# Editing an antibody against a bacterial cyclic nucleotide-binding domain

The target is a cyclic nucleotide-binding domain-containing protein from Alphaproteobacteria, or possibly a single domain of it.

Target sequence: MTLDDEIENLKRIPLFSAFEPAALQLLAFSLETRLLRANEVLFRCGEESDGGFVLILGSVGLLTNGEKNVSHVVRPWALIGEMALVAPSRRPVTARAVEPSTVLKITRSFFHQLLEQHPGTAAQVHEFFRKRLMNFARHAASGLAGA

The site combines strand residues such as Ile56, Leu57 and Trp77 with loops carrying Lys68 to Val70, Arg75, Pro76 and Val98 to Pro100. Met1 and the helical Asp5 and Asn9 also contribute.

The binder is an antibody Fv, with heavy (HC) and light (LC) variable domains.

Starting design: VH: EVQLQQSGPELVQPGASVKISCKTSGYFFYSLYIHWVKQSHGKSLEWIGGIATLTGATSYKQSFKDKATLTVDKSSSTAYMELNSLTSEDSAVYYCATSGYLYWGQGTLVTVSA VL: DILLTQSPAILSVSPGERVSFSCRASQSVDFALHWFQQRINGSPRLLIEYINLSVSGIPSRFSGSGSGTDFTLTINSVESEDIADYYCQQTYDDVSTFGSGTKLEIK

Computed backbone of the complex, before any changes:
Amino acid sequence: MTLDDEIENLKRIPLFSAFEPAALQLLAFSLETRLLRANEVLFRCGEESDGGFVLILGSVGLLTNGEKNVSHVVRPWALIGEMALVAPSRRPVTARAVEPSTVLKITRSFFHQLLEQHPGTAAQVHEFFRKRLMNFARHAASGLAGA
Amino acid sequence: EVQLQQSGPELVQPGASVKISCKTSGYFFYSLYIHWVKQSHGKSLEWIGGIATLTGATSYKQSFKDKATLTVDKSSSTAYMELNSLTSEDSAVYYCATSGYLYWGQGTLVTVSA
Amino acid sequence: DILLTQSPAILSVSPGERVSFSCRASQSVDFALHWFQQRINGSPRLLIEYINLSVSGIPSRFSGSGSGTDFTLTINSVESEDIADYYCQQTYDDVSTFGSGTKLEIK
């Protein structure tokens, strides 16, 4: 897989779709590959986070109900644990490879350094997460009102 | 839309080899796992092995380890399975399928005749 | 290898009836149990993955349930297009295996 291939597929991910070309190139160049065996845990519910991941091969199950249920299967060119890119948090669910998988790790520290050097991209990232927070707040308020 | 197009039927003699192709389209080839599955007439499906297109890493069911060889060709977005030392026991329809078994090829009939 | 036993071998039902397919594993497969449809002269088609997760494009009349070693696929109102063989598959073990199949016939 070439760097150009990686960049083109990263652009398909909503968070990265509005990145400035220079920022996206640096992101793509700097990502660490991690191989996961089938059934290998990527992270457990309650663990401290240091970043997020991009799945590029295989499948990762997000587990609920004490790891008894698969609530969602993440497929290639999708983010896992993306809130951890912008803020420290404990993992809300366990993520486990359900087949041999490959992920690209993005540390929070690297992500923040990238944004510091690319203000236009930083603005887009802040707007992306602002919209997510606003949508969460509206759904929480709507659920209370509709109860 | 993801499509897997397999090569056509094969009629071969015992002891020969056959190489089945599985051409993919509609998805980024390097994000695929390709699984191969055997179905003998009137029988269930049997997993043969799989190949990670990104790394070329393979896995095989033990009974197929010396029978099947899985490879990929990036330039043509094609996965291959070669079956060697064919016997009548190898006569079957062979399928390729993607990661999670979401997409399947149309199958390739291999007939080994005496 | 993990053996998957499907019963019965043949189900014969009328249109609109509810039908259930059974799959029993020789050992626990956790949540890694999936269901496929195969029509005559067709390729297998994934219906349900990980016990009960719906697959995009599959009619809502198909559902899955079960745990550990005992699993069920259900069609809540059978249609004539559902005539096919049905297989369960486990992907818990490094070596994936399929069940023996159940043929669905419509009276």
């Amino acid at each position: 897989m070439t760097l150009d291939d990686e960049i083109e597929n990263l652009k398909r991910i909503p968070l990265f779709s509005a990145f400035e070309p220079a920022a996206l190139q640096l992101l793509a160049f700097s990502l660490e590959t991690r191989l996961l065996r089938a059934n290998e845990v990527l992270f457990r519910c309650g663990e401290e986070s240091d970043g997020g991941f991009v799945l590029i091969l295989g499948s990762v199950g997000l587990l609920t109900n004490g790891e008894k249920n698969v609530s969602h299967v993440v497929r290639p060119w999708a983010l896992i644990g993306e809130m951890a890119l912008v803020a420290p948090s404990r993992r809300p669910v366990t993520a486990r490879a359900v087949e041999p998988s490959t992920v690209l790790k993005i540390t929070r520290s690297f992500f923040h350094q990238l944004l510091e050097q690319h203000p236009g991209t930083a603005a887009q990232v802040h707007e992306f997460f602002r919209k997510r927070l606003m949508n969460f707040a509206r759904h929480a308020a709507s659920g209370l009102a509709g109860a | 839309e993801v499509q897997l197009q397999q090569s056509g039927p094969e009629l071969v003699q015992p002891g020969a080899s056959v190489k089945i192709s599985c051409k993919t389209s509609g998805y980024f080839f390097y994000s695929l796992y390709i699984h191969w599955v055997k179905q003998s007439h009137g029988k269930s499906l049997e997993w043969i092995g799989g190949i990670a297109t990104l790394t070329g890493a393979t896995s095989y069911k033990q009974s197929f380890k010396d029978k099947a060889t899985l490879t990929v060709d990036k330039s043509s977005s094609t996965a291959y399975m070669e079956l060697n030392s064919l016997t009548s026991e190898d006569s079957a329809v062979y399928y390729c399928a993607t990661s999670g078994y979401l997409y399947w090829g149309q199958g390739t009939l291999v007939t080994v005749s005496a | 290898d993990i053996l998957l036993t499907q019963s019965p071998a043949i189900l014969s039902v009328s249109p609109g009836e509810r039908v259930s397919f059974s799959c029993r594993a020789s050992q626990s497969v956790d949540f890694a149990l999936h269901w496929f449809q195969q029509r005559i002269n067709g390729s297998p088609r994934l219906l349900i993955e990980y016990i009960n997760l719906s697959v995009s494009g599959i009619p809502s009349r198909f559902s899955g349930s079960g745990s550990g070693t005992d699993f069920t696929l259900t069609i809540n109102s059978v249609e004539s297009e559902d005539i096919a063989d049905y297989y369960c598959q486990q992907t818990y073990d490094d070596v994936s295996t399929f069940g023996s199949g159940t043929k669905l016939e419509i009276k």

Numbering is sequential along each chain, and residues without an HC or LC label belong to the target. All structures and binding changes here are computed, not measured. Each design is built on, and compared with, the best so far: the baseline.

## 1. HC Ser31Gly/Tyr33Leu

Predicted binding strength for HC Ser31Gly/Tyr33Leu is lower than for the baseline, the starting design. In CDR-H1, HC Ser31 hydrogen-bonds to Trp77 and the Ile56 backbone and rests against Pro76, whereas glycine only grazes them. HC Leu33 keeps the tyrosine's contact with Leu57 and adds Glu99, while HC Phe28 loses Met1 and Asp5. The missing serine bonds are a plausible cause, but the edits cannot be separated.

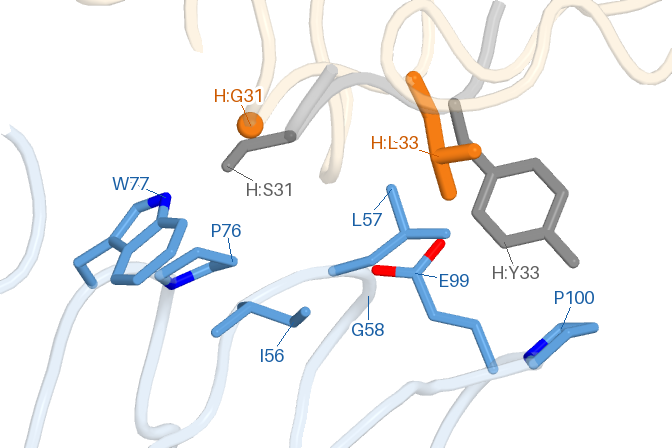
HC Ser31Gly/Tyr33Leu, with old side chains in gray, new ones in orange and target residues, including Ile56, Leu57, Trp77 and Glu99, in blue. Dashes in these pictures mark polar contacts in a single prediction; the text follows the consensus of the predictions, so the two can differ.

## 2. HC Ser31Tyr

When HC Ser31Tyr is applied, predicted contact with the target weakens sharply. The complex can no longer be modelled with confidence, so the tyrosine's contacts are unknown. Serine's small hydroxyl side chain fits among Ile56, Pro76 and Trp77, and a bulky ring probably has no room there.

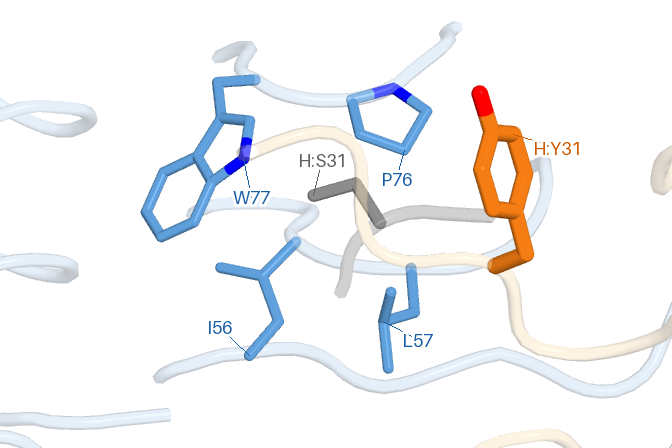
HC Ser31Tyr with the target's Ile56, Leu57, Pro76 and Trp77.

## 3. HC Tyr33Asn

When HC Tyr33Asn is introduced, the modelled complex is tighter. The tyrosine lies against Leu57, while asparagine hydrogen-bonds to Glu99 and the Pro100 backbone. A short amide can both donate and accept hydrogen bonds, which seems to suit this acidic loop. This design becomes the baseline.

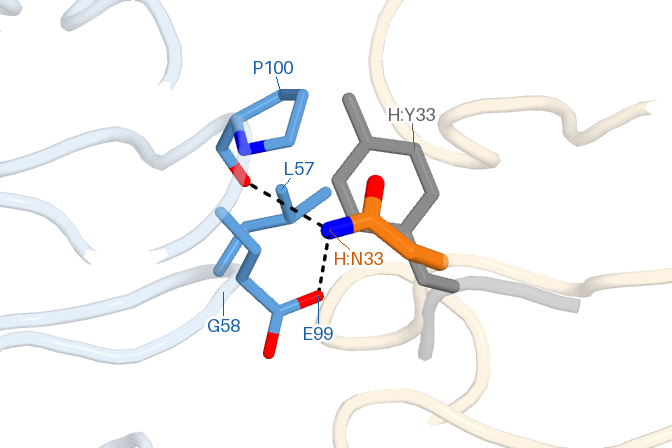
HC Tyr33Asn with the target's Leu57, Glu99 and Pro100.

## 4. LC Tyr50Arg

The LC Tyr50Arg variant is predicted to bind far more weakly than the baseline. In CDR-L2, LC Tyr50 covers a hydrophobic patch formed by Val70, Val73 and Val98. With arginine, no reliable placement of the antibody emerges. A flexible, charged side chain is probably a poor substitute for a flat ring on these valines.

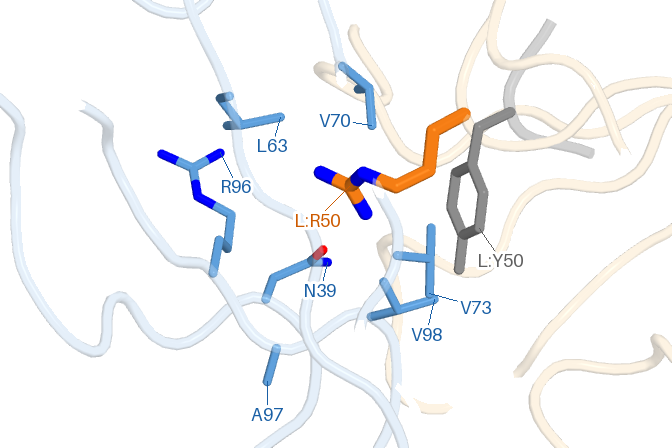
LC Tyr50Arg with the target's Val70, Val73, Arg96 and Val98.

## 5. HC Asn33Ala

With HC Asn33Ala, contact with the target is expected to weaken. Alanine cannot make the asparagine's hydrogen bonds to Glu99 and Pro100, and it only brushes Leu57. Elsewhere, LC Phe31 picks up Asn69 and Val98, but HC Phe28 leaves Trp77 and LC Tyr50 leaves Val70. This suggests that asparagine's advantage in design 3 involves more than removing a large ring.

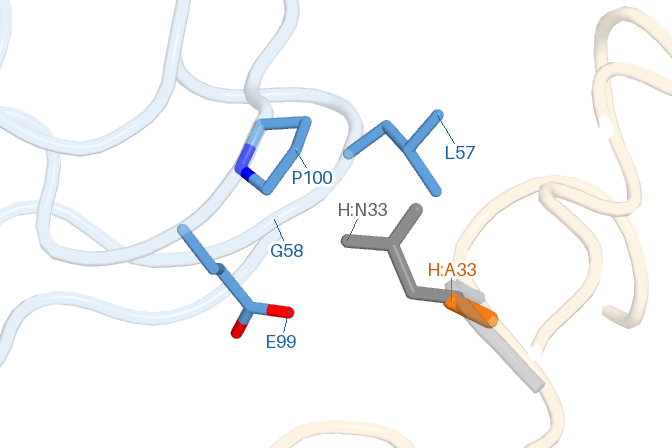
HC Asn33Ala with the target's Leu57, Glu99 and Pro100.

## 6. HC Leu54Ile/Gly100Trp

When HC Leu54Ile/Gly100Trp is introduced, the predicted complex is much weaker. In CDR-H2, isoleucine keeps the leucine's contact with Leu57 but loses Thr102. In CDR-H3, glycine hardly reaches Arg75 and Glu99, whereas tryptophan lies against Arg75 and Pro76 and hydrogen-bonds to Ser59.

However, HC Asn33 loses its bond to Pro100, and LC Tyr50 loses Val70. The large ring may displace its neighbours, though either edit could be responsible.

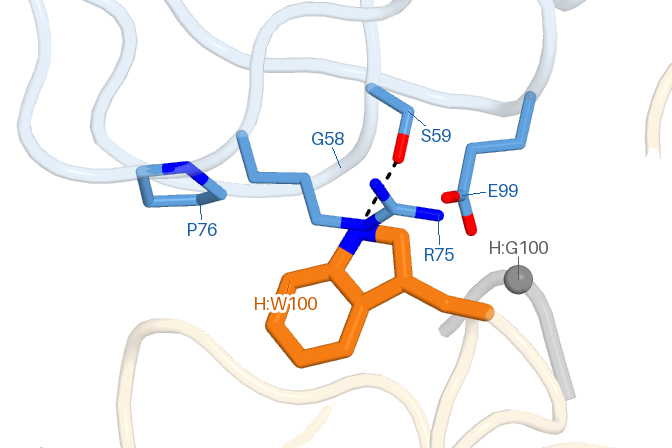
HC Gly100Trp with the target's Ser59, Arg75, Pro76 and Glu99.

## 7. HC Gly100Asn

Computed binding strength for HC Gly100Asn is higher than for the baseline. Asparagine settles against Glu99, which glycine scarcely touches, and HC Asn33 also comes to rest on that residue. HC Leu54 loses Leu57. A modest polar side chain seems to fill the space beside the glutamate without crowding it. The edit joins HC Tyr33Asn in the baseline.

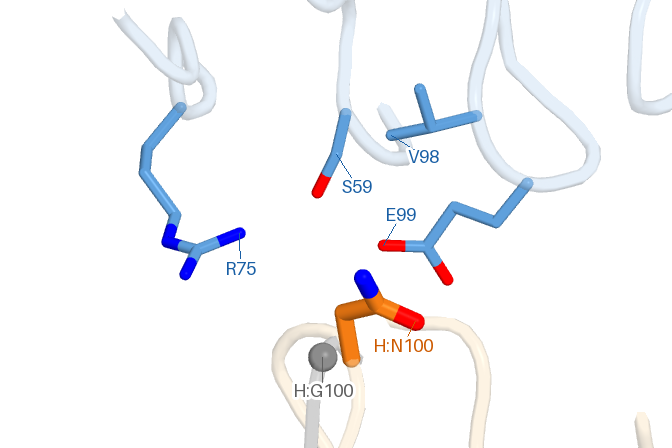
HC Gly100Asn with the target's Ser59, Arg75, Val98 and Glu99.

## 8. HC Tyr27Phe

When HC Tyr27Phe is applied, modelled contact with the target weakens greatly. The CDR-H1 tyrosine rests on Pro76, but phenylalanine, which lacks only the hydroxyl, makes no lasting contact. HC Asn33 also loses its hold on Glu99 and Pro100, and gains such as a hydrogen bond from HC Ser99 to Glu99 do not compensate. In this background, the hydroxyl may help position the whole loop.

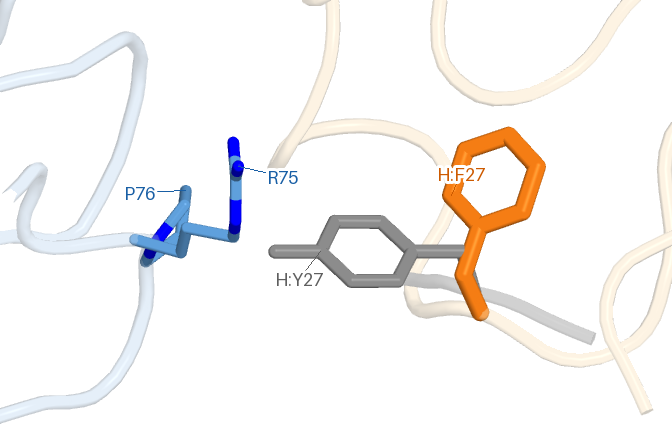
HC Tyr27Phe with the target's Arg75 and Pro76.

## 9. HC Ser99Leu

With HC Ser99Leu, the predicted complex is tighter. This CDR-H3 serine makes only glancing contact with Arg75 and Glu99, whereas leucine hydrogen-bonds to Arg75 through its own backbone. Serine has the same backbone groups, so the larger side chain presumably helps indirectly, by seating the loop more favorably. The edit is carried into the baseline.

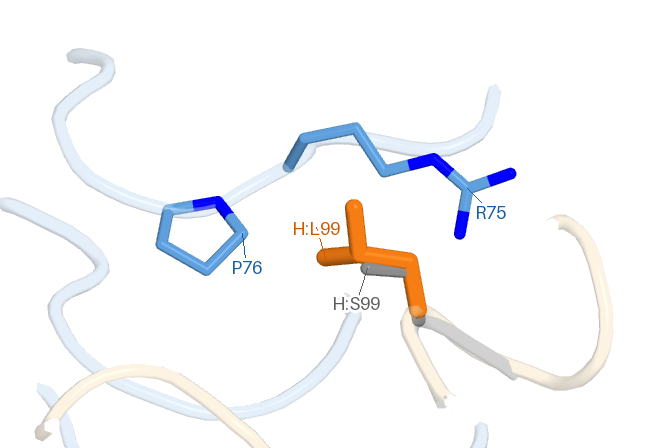
HC Ser99Leu with the target's Arg75 and Pro76.

## 10. HC Tyr30Thr

Predicted binding strength for HC Tyr30Thr falls below the baseline's. The CDR-H1 tyrosine leans on Met1, while the shorter threonine just skims Met1, Ile56 and Leu57. HC Phe28 trades Met1 and Asp5 for Arg12. HC Leu54 reaches Met1 and HC Ser31 gains a backbone bond to Gly58, but the aromatic pair seems to hold the start of the target chain better.

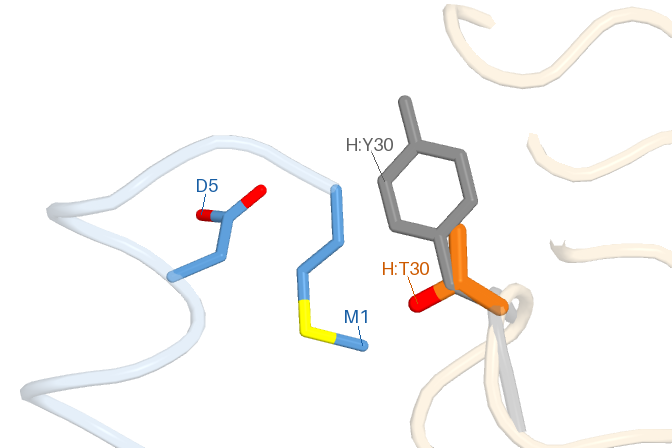
HC Tyr30Thr with the target's Met1 and Asp5.

## 11. LC Phe31Tyr

With LC Phe31Tyr, contact with the target is expected to stay about the same. Either ring at this CDR-L1 position lies against Leu63 and Val70. Tyrosine adds a hydrogen bond to Arg96, but LC Asp30 loses its salt bridge to that same arginine, so the changes may cancel. The baseline keeps phenylalanine.

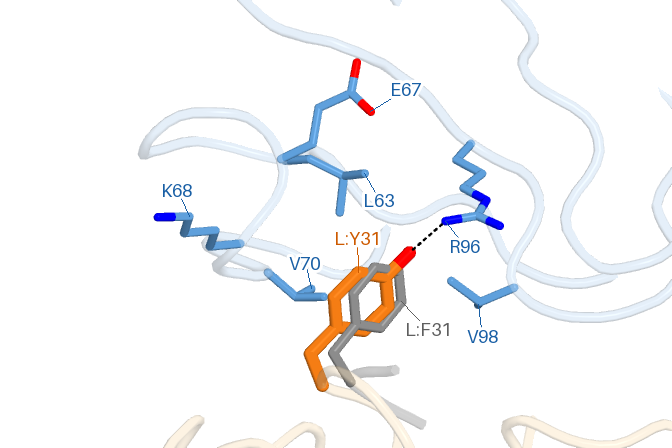
LC Phe31Tyr with the target's Leu63, Val70 and Arg96.

## 12. HC Asn33Tyr/Tyr101Met

When HC Asn33Tyr/Tyr101Met is introduced, the modelled complex is about as tight as the baseline. Neither residue at HC position 101, in CDR-H3, touches the target consistently. The restored HC Tyr33 rests on Pro100 and gives up the asparagine's hydrogen bonds, but HC His35 and the HC Asn100 backbone now bond to Glu99.

Contacts with Thr102 and Arg96 are also lost. The glutamate's new partners may make HC Asn33 dispensable, but neither edit is kept.

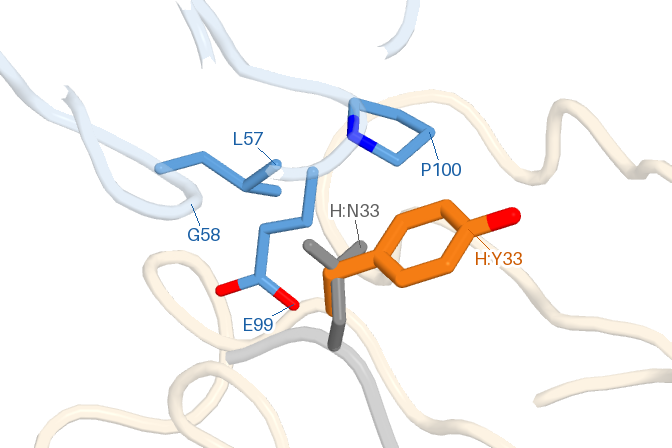
HC Asn33Tyr with the target's Leu57, Glu99 and Pro100.

## 13. HC Asn100Tyr

The HC Asn100Tyr variant has lower predicted binding strength than the baseline. Tyrosine extends the asparagine's contact with Glu99 to Ser59 and Val98, and HC His35 gains a bond to Glu99. However, LC Asp30 loses its salt bridge to Arg96, and LC Tyr92 its backbone bond to Asn39. As may happen with tryptophan in design 6, a large ring here seems to gain local contact while disturbing the wider fit.

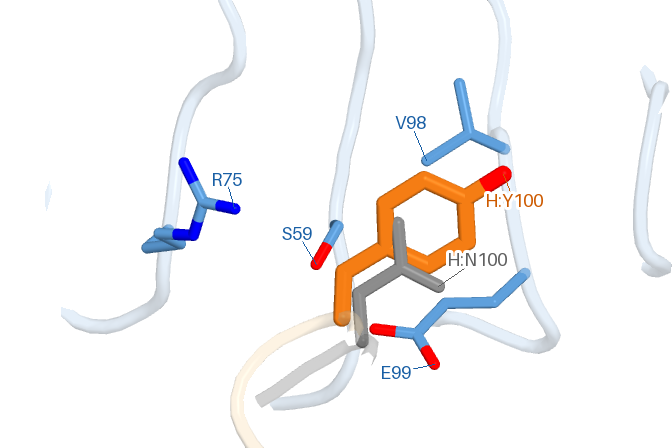
HC Asn100Tyr with the target's Ser59, Val98 and Glu99.

## 14. HC Tyr27Phe/Leu99Tyr

When HC Tyr27Phe/Leu99Tyr is applied, predicted contact with the target is essentially unchanged. In this baseline, HC Tyr27 both rests on Pro76 and hydrogen-bonds to its backbone, and phenylalanine again disengages. HC Tyr99 replaces the leucine's backbone bond to Arg75 with packing against Arg75 and Pro76.

The new ring may cover for the lost Pro76 contact, though the background has also changed since design 8. The baseline stays as it is.

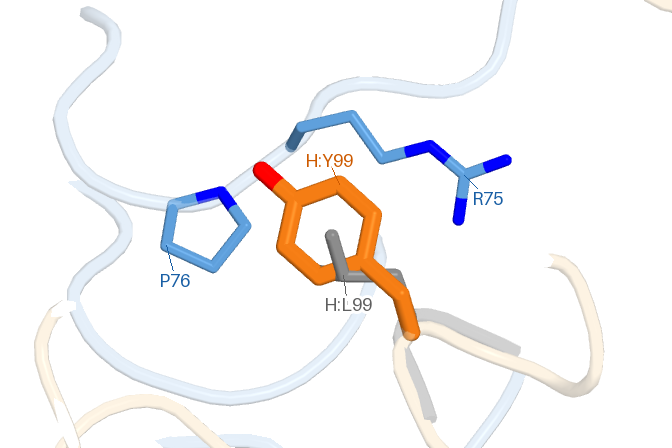
HC Leu99Tyr with the target's Arg75 and Pro76.

## 15. HC Asn33Tyr/LC Ile51Thr

With HC Asn33Tyr/LC Ile51Thr, the computed complex is tighter. HC Tyr33 exchanges the asparagine's hydrogen bonds for packing on Leu57 and Pro100, while HC His35 and the HC Asn100 backbone again bond to Glu99. In CDR-L2, threonine lightly touches Asn69, where isoleucine has no stable target contact. HC Ser31 gains the backbone bond to Gly58, and contacts with Thr102, Arg96 and Leu63 disappear.

Design 12 shares much of this rearrangement without a predicted gain, but its second edit differs, so neither edit here can take sole credit. Both enter the baseline.

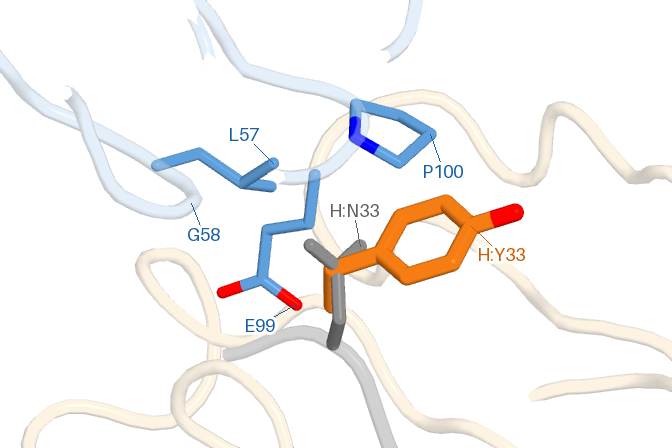
HC Asn33Tyr with the target's Leu57, Glu99 and Pro100.

## 16. LC Phe31Val

Predicted binding strength for LC Phe31Val is roughly level with the baseline. The phenylalanine now lies against Lys68 and Asn69, and the smaller valine only brushes Lys68 and Val70. LC Tyr50 gains Val73 but loses its backbone bond to Asn69. The ring at LC position 31 appears to contribute little here, and the baseline is unchanged.

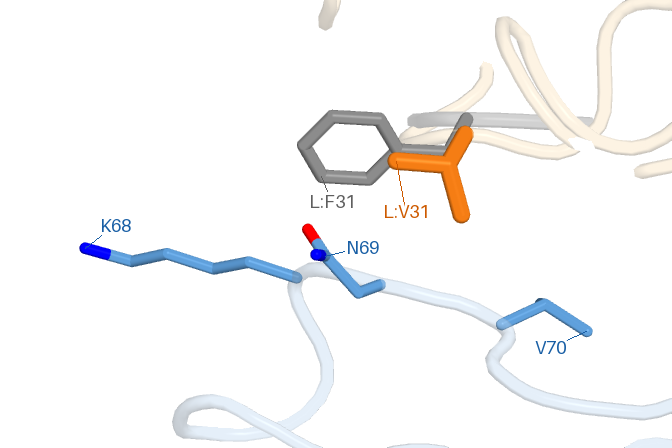
LC Phe31Val with the target's Lys68, Asn69 and Val70.

## 17. LC Phe31Tyr

When LC Phe31Tyr is applied to this newer baseline, contact with the target is expected to remain much the same. Tyrosine rests on Lys68 and Asn69 just as phenylalanine does, and its hydroxyl finds no target partner. Together with designs 11 and 16, this suggests a tolerant position. The edit is not kept.

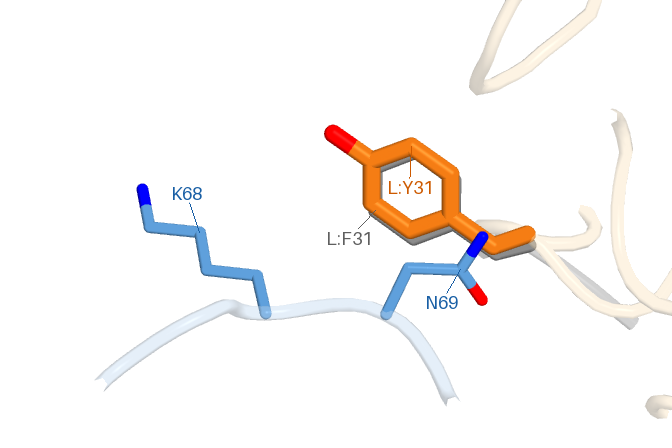
LC Phe31Tyr with the target's Lys68 and Asn69.

## What this target wants from a binder

The best overall is design 15, which has a confidently modelled interface and is predicted to bind far better than the starting design. It carries HC Ser99Leu/Gly100Asn and LC Ile51Thr, with HC position 33 back at its original tyrosine.

Final design: VH: EVQLQQSGPELVQPGASVKISCKTSGYFFYSLYIHWVKQSHGKSLEWIGGIATLTGATSYKQSFKDKATLTVDKSSSTAYMELNSLTSEDSAVYYCATLNYLYWGQGTLVTVSA VL: DILLTQSPAILSVSPGERVSFSCRASQSVDFALHWFQQRINGSPRLLIEYTNLSVSGIPSRFSGSGSGTDFTLTINSVESEDIADYYCQQTYDDVSTFGSGTKLEIK

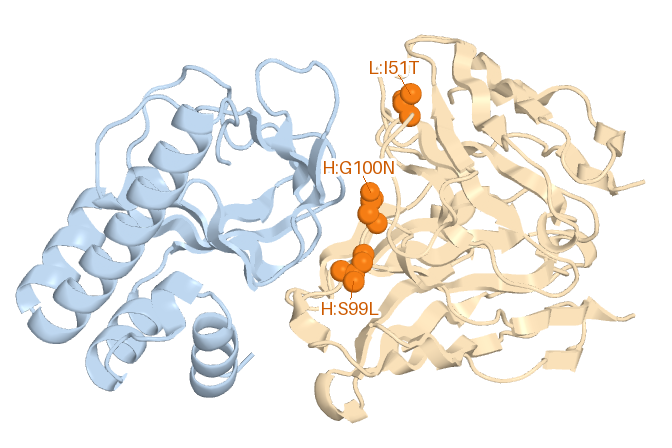
The whole final complex, with the target in pale blue, the antibody in pale orange and side chains that differ from the start as orange spheres.

In CDR-H1, the predictions favor a small hydrogen-bonding serine at HC position 31, facing Ile56 and Trp77, with aromatic neighbours: HC Tyr27 on Pro76, and HC Phe28 and HC Tyr30 around Met1. They also favor polar partners for Glu99. HC Asn33 serves early on, but once HC His35 and HC Asn100 take that role, HC Tyr33 can pack on Leu57 and Pro100.

In CDR-H3, they favor leucine over serine at HC position 99, beside Arg75 and Pro76, and a compact asparagine at HC position 100. In the light chain, they favor LC Tyr50 on Val70 and Val98, with LC Thr51 supported only as part of a pair of edits. The final model also has a salt bridge from LC Glu49 to Arg75 and backbone bonds from CDR-L3 to Asn39, neither tested directly. LC position 31 accepts phenylalanine, tyrosine or valine.

The predictions argue against bulky rings at HC positions 31 and 100, arginine at LC position 50, shortening HC Tyr30 to threonine, and removing the HC Tyr27 hydroxyl on its own. Extra contacts at an edited residue are no guarantee of a predicted gain, since they can come at the expense of the fit elsewhere.